Reviewing an antibody Fv against a bacterial helix-turn-helix domain

The surface covered by this antibody combines helix, loop and strand: a greasy, aromatic pocket lies beside a strongly basic stretch, with acidic side chains close by. It belongs to an HTH domain-containing protein from Bacteroidaceae, and domains of this fold commonly bind DNA. Nothing here was tested in the laboratory: the structures are computed, and each effect was called from a structure prediction model's own scoring of the interface. Residues are numbered sequentially along each chain as shown.

Target sequence: MNTLVQLHRILELHQLIRSERTGHYTDLAAKLHVSVRTISNYFDELREMGAKIGFDELHTTYYYKNGFDMVYRFEIKVSSTEDNMLREEPTRISDG

Starting antibody, VH and VL: VH: QVQLQQPGAELVKPGASVKLSCKASGYTLENDDIHWVKQRPGRGLEWIGRIIFENGDTKYNEKFKSKATLTVDKPSSTAYMQLSSLTSEDSAVYYCARGPVFSDDSFPYWGQGTTVTVSS VL: QAVVTQESALTTSPGETVTLTCRSSTGAVTGGYSANWVQEKPDHLFTGLIGGTDSRRPGVPARFSGSLIGNKAALTITGAQTEDEAIYFCALYFKTSWVFGGGTKLTVL

Co-folded model of the target and the binder:
Amino acid sequence: MNTLVQLHRILELHQLIRSERTGHYTDLAAKLHVSVRTISNYFDELREMGAKIGFDELHTTYYYKNGFDMVYRFEIKVSSTEDNMLREEPTRISDG
Amino acid sequence: QVQLQQPGAELVKPGASVKLSCKASGYTLENDDIHWVKQRPGRGLEWIGRIIFENGDTKYNEKFKSKATLTVDKPSSTAYMQLSSLTSEDSAVYYCARGPVFSDDSFPYWGQGTTVTVSS
Amino acid sequence: QAVVTQESALTTSPGETVTLTCRSSTGAVTGGYSANWVQEKPDHLFTGLIGGTDSRRPGVPARFSGSLIGNKAALTITGAQTEDEAIYFCALYFKTSWVFGGGTKLTVL
Repeated sequence: MNTLVQLHRILELHQLIRSERTGHYTDLAAKLHVSVRTISNYFDELREMGAKIGFDELHTTYYYKNGFDMVYRFEIKVSSTEDNMLREEPTRISDG
Repeated sequence: QVQLQQPGAELVKPGASVKLSCKASGYTLENDDIHWVKQRPGRGLEWIGRIIFENGDTKYNEKFKSKATLTVDKPSSTAYMQLSSLTSEDSAVYYCARGPVFSDDSFPYWGQGTTVTVSS
Repeated sequence: QAVVTQESALTTSPGETVTLTCRSSTGAVTGGYSANWVQEKPDHLFTGLIGGTDSRRPGVPARFSGSLIGNKAALTITGAQTEDEAIYFCALYFKTSWVFGGGTKLTVL
């Protein structure tokens, strides 16, 4: 649960930066319900992924200086082995 | 267009402590962190640490954790660095630098530096 | 811990293109290291030139550019001028701390 919550928060932070709607870093901490230290850690993680992040004083927002975007696809599937798989018996070679 | 003011020199004795100041003007500091950097001739620059002005949150270079203490005084727009247990190795020019918190542009503006001389 | 390495000295001539490099002991320098380039002129005059690897600061002449070349961060001066004679430091953001290189003394003759 904590791992999924952190992933959700990092993705939300990403979307705020990409849409240039972050506000001040304290606003980010409030919006995401985390400490400033946690926000700092999230920024570090985004940078490790290749993000280049600036701050626009006029519009009071962080923004990406590069074309950074996180594109992901998350699917949960439960496959039935009866429907999709036919396991063949191994061919045995008898001693002769 | 002076943005960071530092005293020019401090003369101190071995074993003592010194508190260096960095007074900001022109911009509000609430969106900035203040970095401290040590320069000795031939040794390049060493990052000591940074403090977020608004809330006092600090990060330190491990090398300096027991040497330096960073603080801020919001009413005077001043950041401080205290250096403890001074030795000749601490004789250097110390700079403060500022930039937006969490921005990749961390060192746009620098003070003129304070020359600390630890006399024997 | 991480060591950031720069050429100790380079010599160029007015009008020439010179490239300064910045290497990390931990491996290739990527955009995540957020390379910053800082110029030191005489009397301890420090000026930030480049942040975020390639973002030139307002007021910095267009002849200065930042990039990644091979496994290193690079500062390129296209058409060097005599006033570009200075010491140039790079700083890389490694995990939770900044590490400066030793500086490159650029001489323009």

In the starting model, VH Phe102, in CDR-H3, sits among target residues Tyr25, Ile39, Ser40, Phe43 and Tyr62. VH Ile52, in CDR-H2, also touches Tyr25. Nearby, VH Asp104 forms a salt bridge with target Arg47 and hydrogen bonds with Ile53, while VH Asp105 pairs with Lys65. On the VL side, Asp54 in CDR-L2 forms a salt bridge with target Lys52. VH Lys59 pairs with target Asp44. VH Asp32 is less comfortably placed, close to target Glu57, which carries the same charge.

The first candidate carried S103T/D104T, two neighbouring substitutions in CDR-H3 of VH. It is predicted to bind more tightly than the starting antibody, and it became the parent sequence. Ser103 had made only slight contact with the target, whereas Thr103 rested against Ile53 and Gly54. Thr104 gave up the aspartate's salt bridge with Arg47 but kept the hydrogen bonds to Ile53 and touched Arg47 and Lys52. The added methyl group at 103 may have helped, though this candidate cannot separate the two changes.

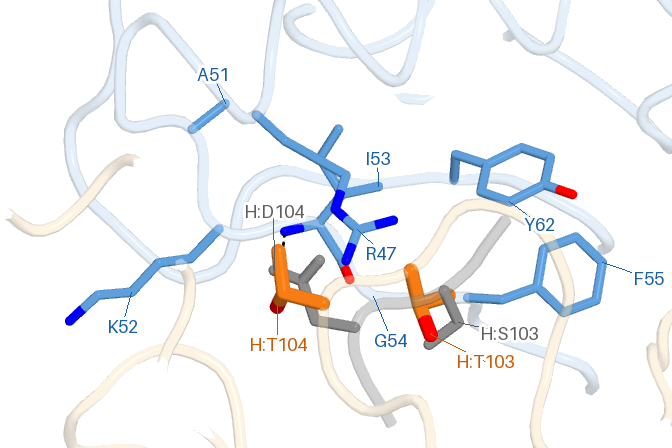
VH S103T/D104T, with the old side chains in gray, the new ones in orange and target residues including Arg47, Lys52, Ile53 and Gly54 in blue. Here and below, any dashes link polar atoms that lie close in one sampled model; the description keeps to bonds found in a majority of the models.

The next candidate changed CDR-L2 of VL with S55D. Predicted binding is improved, so the substitution was carried forward. Ser55 had scarcely reached target Lys65; Asp55 formed a salt bridge with it and also contacted Lys52. A negative charge between two lysines is a natural match, and that probably explains the gain.

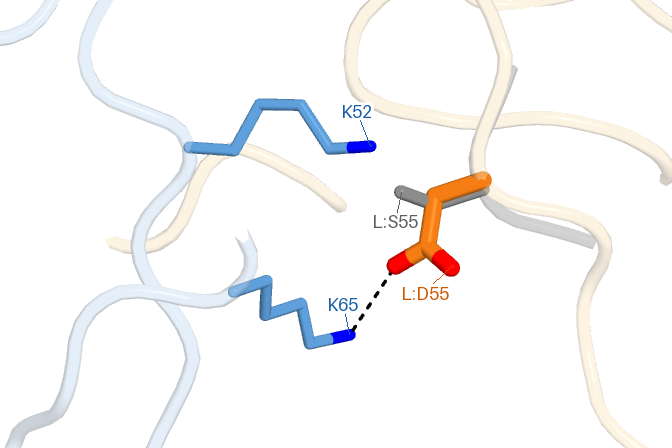
VL S55D beside target residues Lys52 and Lys65.

In CDR-H2 of VH, I52W replaced a branched aliphatic side chain with a large aromatic one. The predicted effect is strongly negative, and the parent sequence stayed as it was. Ile52 had lain against target Tyr25, but Trp52 could not be placed with confidence in the model. The likeliest reason is size: tryptophan is probably too bulky for this spot.

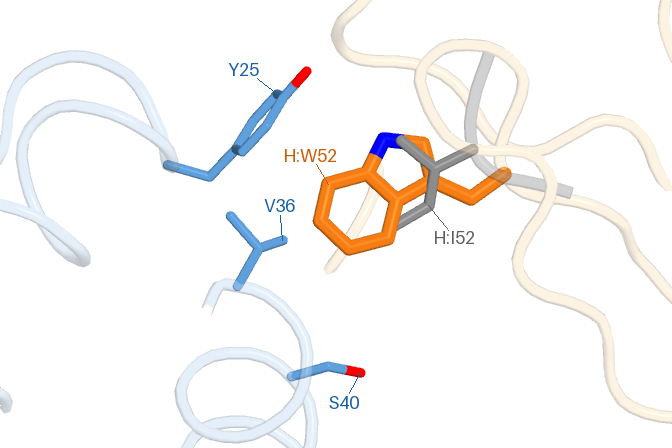
VH I52W, shown with target residues Tyr25, Val36 and Ser40.

N31H in CDR-H1 of VH was then paired with Y93F in CDR-L3 of VL. Predicted binding is essentially unchanged, and neither substitution was kept. Asn31 had touched target Phe55 and hydrogen bonded to Tyr62; His31 turned to His24 instead, with both contact and a hydrogen bond. Phe93 lost the tyrosine's hydrogen bond to target Asp44 but still lay against Asp44 and Arg47. One set of polar contacts may simply have offset another, although a joint test could also hide opposing effects.

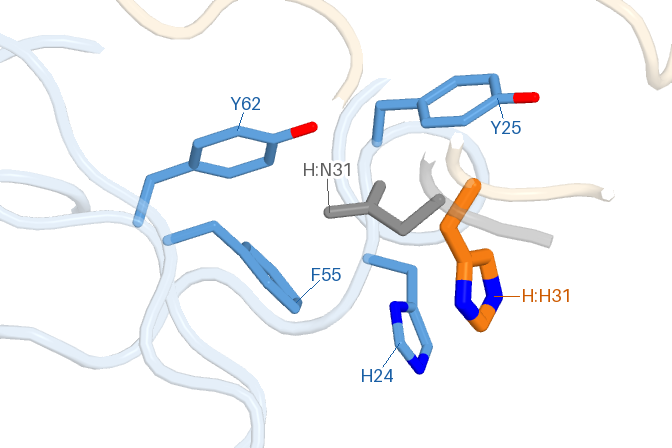
VH N31H near target residues His24, Tyr25, Phe55 and Tyr62.

T104D put aspartate back at VH position 104, this time beside Thr103. The candidate is predicted to bind more weakly, and Thr104 was retained. Asp104 kept its hydrogen bonds to target Ile53 but lost the threonine's contacts with Arg47 and Lys52, and the salt bridge to Arg47 seen in the starting model did not return. Because only this residue changed, the comparison favors threonine over aspartate here. One possible reason is that an acid pays a cost for giving up water that its contacts do not repay.

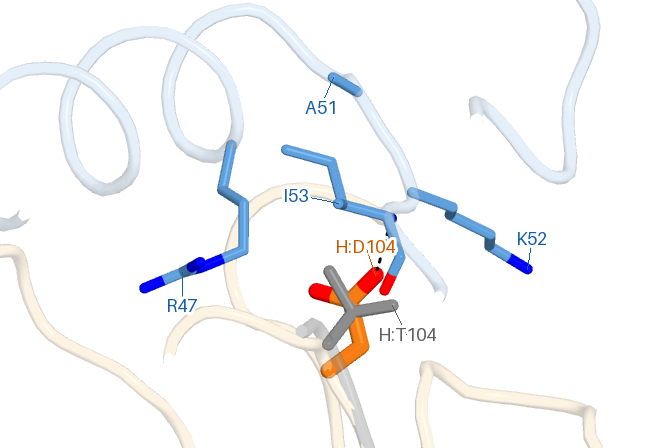
VH T104D with target residues Arg47, Ala51, Lys52 and Ile53.

Another candidate joined F102V, in CDR-H3 of VH, with K95H, in CDR-L3 of VL. It is computed to be highly unfavorable and was dropped. Phe102 had filled the pocket formed by target residues Tyr25, Ile39, Ser40, Phe43 and Tyr62, while VL Lys95 had formed salt bridges with Glu45 and Glu48. Neither replacement had a reliably modelled position. Valine offers much less surface than phenylalanine, and histidine is a weaker partner for acids than lysine, so either change could have contributed.

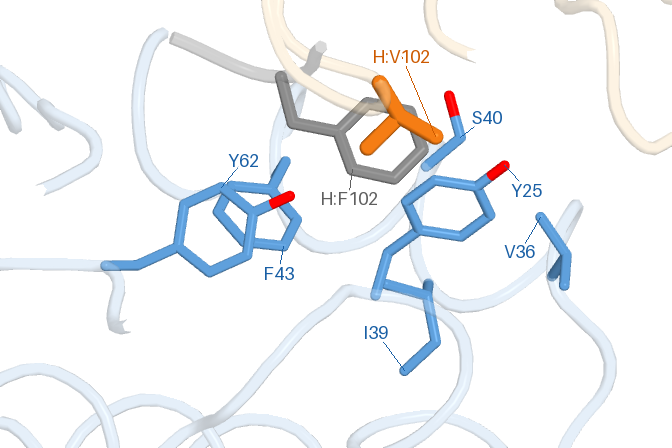
VH F102V and the surrounding target residues Tyr25, Val36, Ile39, Ser40, Phe43 and Tyr62.

G31V added a side chain in CDR-L1 of VL. This substitution is predicted to boost binding, and it joined the parent sequence. Gly31 had only grazed target Arg47 and Gly50, whereas Val31 sat against Gly50 and Lys52. Glycine has no side chain to offer, so the extra nonpolar surface plausibly accounts for the improvement.

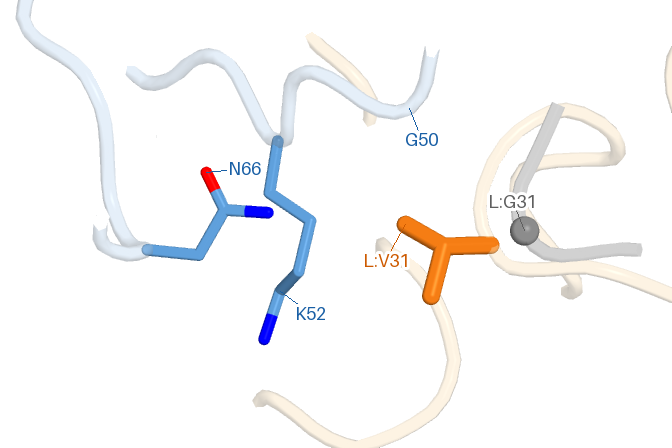
VL G31V near target residues Gly50, Lys52 and Asn66.

T104D in VH was examined again, now with Val31 present in VL. Predicted binding is reduced once more, and the parent sequence did not change. This time Asp104 formed a salt bridge with target Lys65 and kept a backbone hydrogen bond with Ile53, but contact with Arg47 and Lys52 was again lost. The new ion pair evidently did not compensate in the model, which agrees with the idea that a charge at this position costs more than it returns.

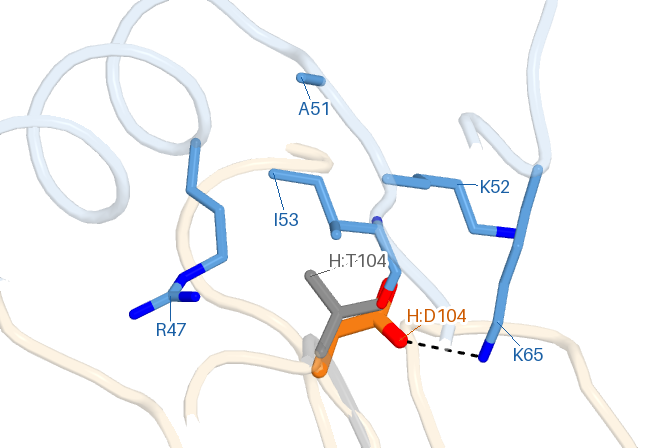
VH T104D in the updated parent, with target residues Arg47, Ala51, Lys52, Ile53 and Lys65.

E30A removed an acidic side chain from CDR-H1 of VH. The predicted effect is close to nil, and Glu30 remained. The glutamate had made only a marginal contact with target Tyr25; in the alanine version, the backbone at position 30 hydrogen bonded to His24. A side chain that contributes so little can probably be trimmed without much consequence.

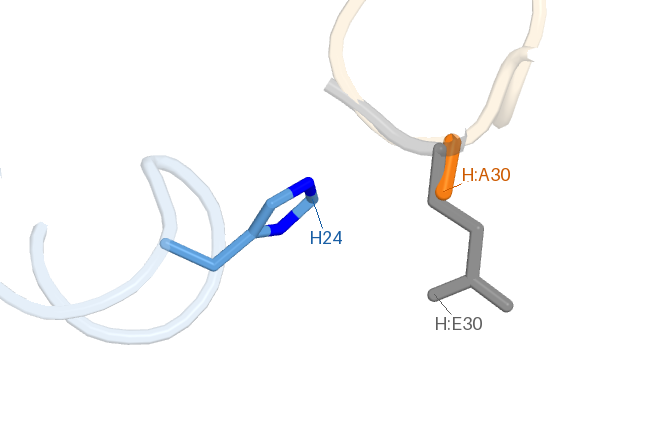
VH E30A beside target residue His24.

Three VH substitutions were then combined: N31Y in CDR-H1, I52L in CDR-H2 and V101A in CDR-H3. The candidate is predicted to bind more tightly, and all three were carried forward. Asn31 had touched only target Phe55, whereas Tyr31 reached His24, Phe55 and Glu57. Leu52 still lay against Tyr25, and Ala101 kept both its contact with Tyr25 and its backbone hydrogen bond to Tyr62. The broader aromatic contact from Tyr31 is the most visible change, but the three effects were never separated.

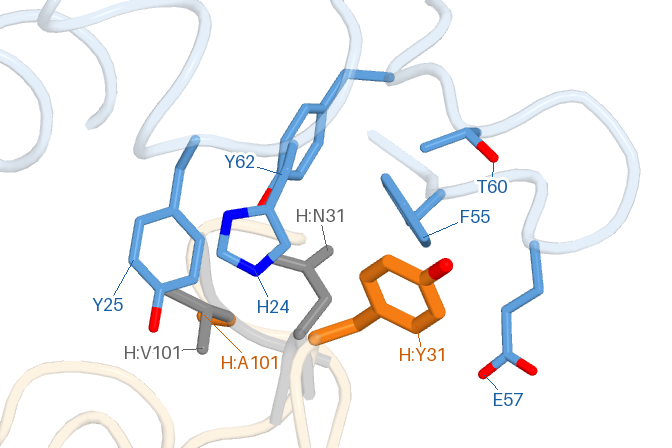
VH N31Y and V101A among target residues including His24, Tyr25, Phe55, Glu57 and Tyr62.

F102H in VH was tested together with D54L in CDR-L2 of VL. The pair is computed to be unfavorable and was not adopted. His102 still touched target Tyr25, Ser40, Phe43 and Tyr62, but Leu54 lost the aspartate's salt bridge with Lys52. Hydrogen bonds from VH Arg50 and Lys59 to target Ser40 also disappeared. Histidine is more polar than phenylalanine, and leucine cannot pair with a lysine's charge; the blame cannot be divided between them from this candidate.

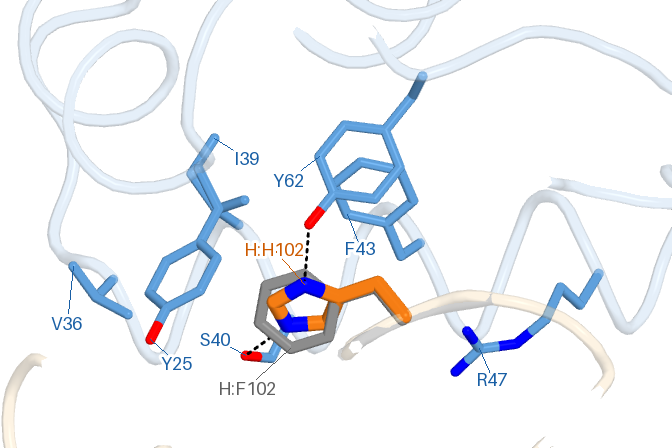
VH F102H with target residues including Tyr25, Ser40, Phe43, Arg47 and Tyr62.

Next came T104A in VH with G32S in CDR-L1 of VL. Predicted binding is unchanged, and the parent sequence was kept. Ala104 retained the backbone hydrogen bond with target Ile53 but lost the threonine side chain's hydrogen bond and its contacts with Arg47 and Lys52. Ser32, meanwhile, gained hydrogen bonds to the backbone of Arg47, Glu48 and Gly50. These losses and gains may have balanced.

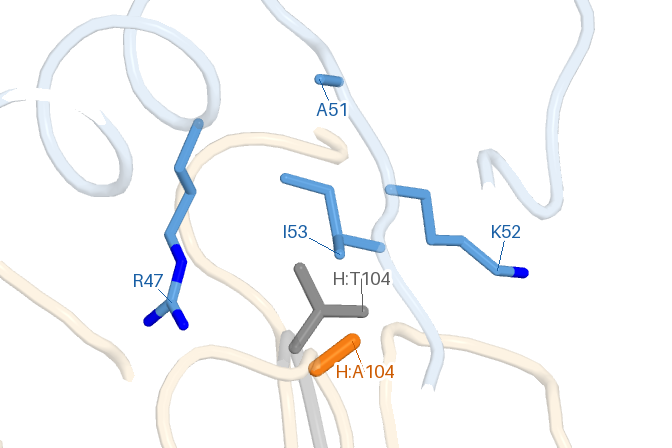
VH T104A with target residues Arg47, Ala51, Lys52 and Ile53.

D54S tested VL position 54 by itself. The prediction shows no meaningful change, so Asp54 stayed. Its salt bridge with target Lys52 became a hydrogen bond from Ser54, and a polar partner for the lysine may be enough. Elsewhere, VH Tyr31 moved from Phe55 and Glu57 toward Tyr25 and Thr26.

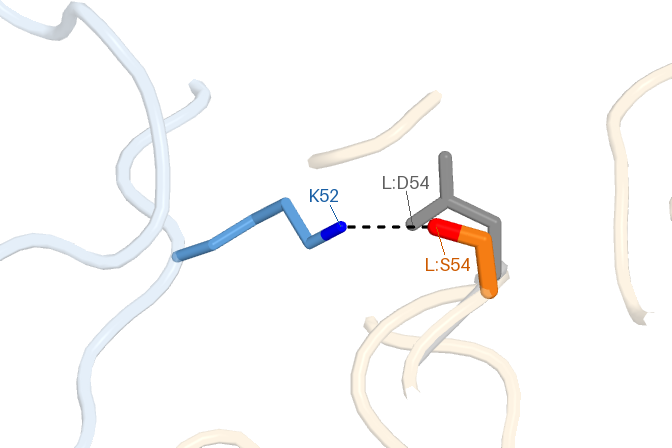
VL D54S facing target residue Lys52.

G32E/S34Y placed two larger side chains in CDR-L1 of VL. This candidate is predicted to bind far more weakly and was rejected. Glu32 made no more than slight contact with target Arg47 and Glu48, while Tyr34 gained contact with Arg47 and hydrogen bonds to the backbone of Arg47 and Ala51. VH Tyr31 again left Phe55 and Glu57, but a similar shift accompanied D54S without a predicted penalty. The contacts therefore do not explain the size of the loss; crowding by the added bulk is only a possibility.

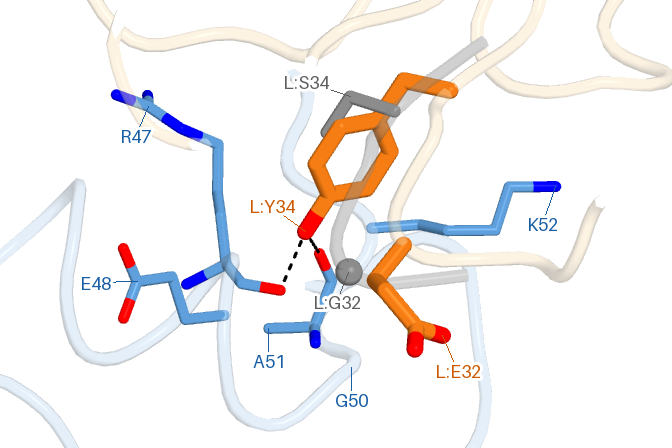
VL G32E/S34Y near target residues Arg47, Glu48, Gly50, Ala51 and Lys52.

R50W exchanged a basic side chain for an aromatic one in CDR-H2 of VH. Predicted binding is about the same, and Arg50 was retained. The arginine's hydrogen bond to target Ser40 was lost, Trp50 touched that serine only lightly, and VH Asp57 lost its salt bridge with Arg37. In the model, these polar contacts appear to be dispensable or offset by something the contacts do not reveal.

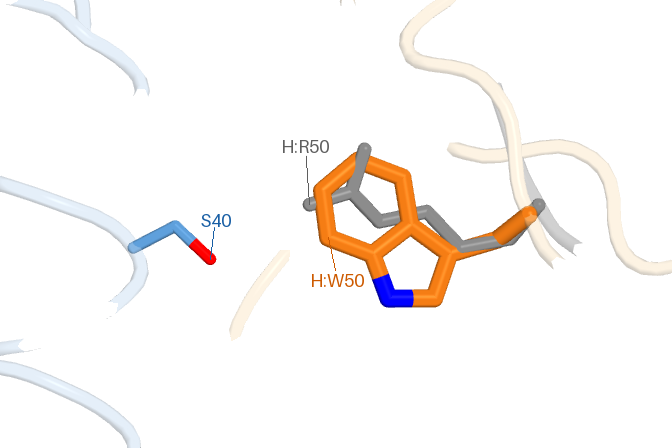
VH R50W beside target residue Ser40.

The best design overall is therefore the parent sequence established by N31Y/I52L/V101A, which also carries S103T/D104T in VH and G31V/S55D in VL. It is predicted to bind far more tightly than the starting antibody.

Best design, VH and VL: VH: QVQLQQPGAELVKPGASVKLSCKASGYTLEYDDIHWVKQRPGRGLEWIGRILFENGDTKYNEKFKSKATLTVDKPSSTAYMQLSSLTSEDSAVYYCARGPAFTTDSFPYWGQGTTVTVSS VL: QAVVTQESALTTSPGETVTLTCRSSTGAVTVGYSANWVQEKPDHLFTGLIGGTDDRRPGVPARFSGSLIGNKAALTITGAQTEDEAIYFCALYFKTSWVFGGGTKLTVL

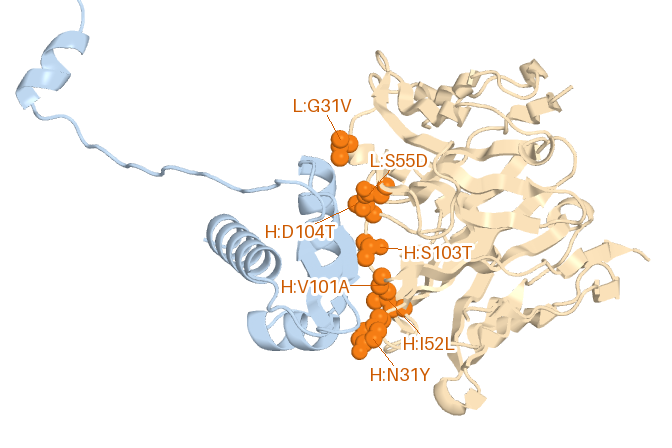
The whole complex, with the target in pale blue, the antibody in pale orange and the side chains that differ from the start shown as orange spheres.

The predictions favor a binder that fills the aromatic pocket and answers the basic stretch with well-placed acids. At VH 102, phenylalanine is the safest choice: valine and histidine both appeared in weaker candidates, though each had a partner substitution. VH 52 suits a mid-sized aliphatic residue touching Tyr25, and tryptophan should be avoided. Tyrosine at VH 31 is promising for reaching His24, Phe55 and Glu57, but its benefit was not isolated. At VH 104, uncharged threonine is preferred to aspartate, a result seen twice; alanine looked tolerable alongside G32S.

On VL, an acid at 55 suits Lys52 and Lys65, and valine at 31 adds useful nonpolar contact. Position 54 accepts aspartate or serine opposite Lys52, while leucine remains doubtful because it was tested only with F102H. Lysine at 95 is worth keeping for its salt bridge with Glu48, although its replacement was never judged alone. The G32E/S34Y pair is best avoided. VH 30 and 50 look more permissive, leaving room for change where the predicted interface depends less on the side chain.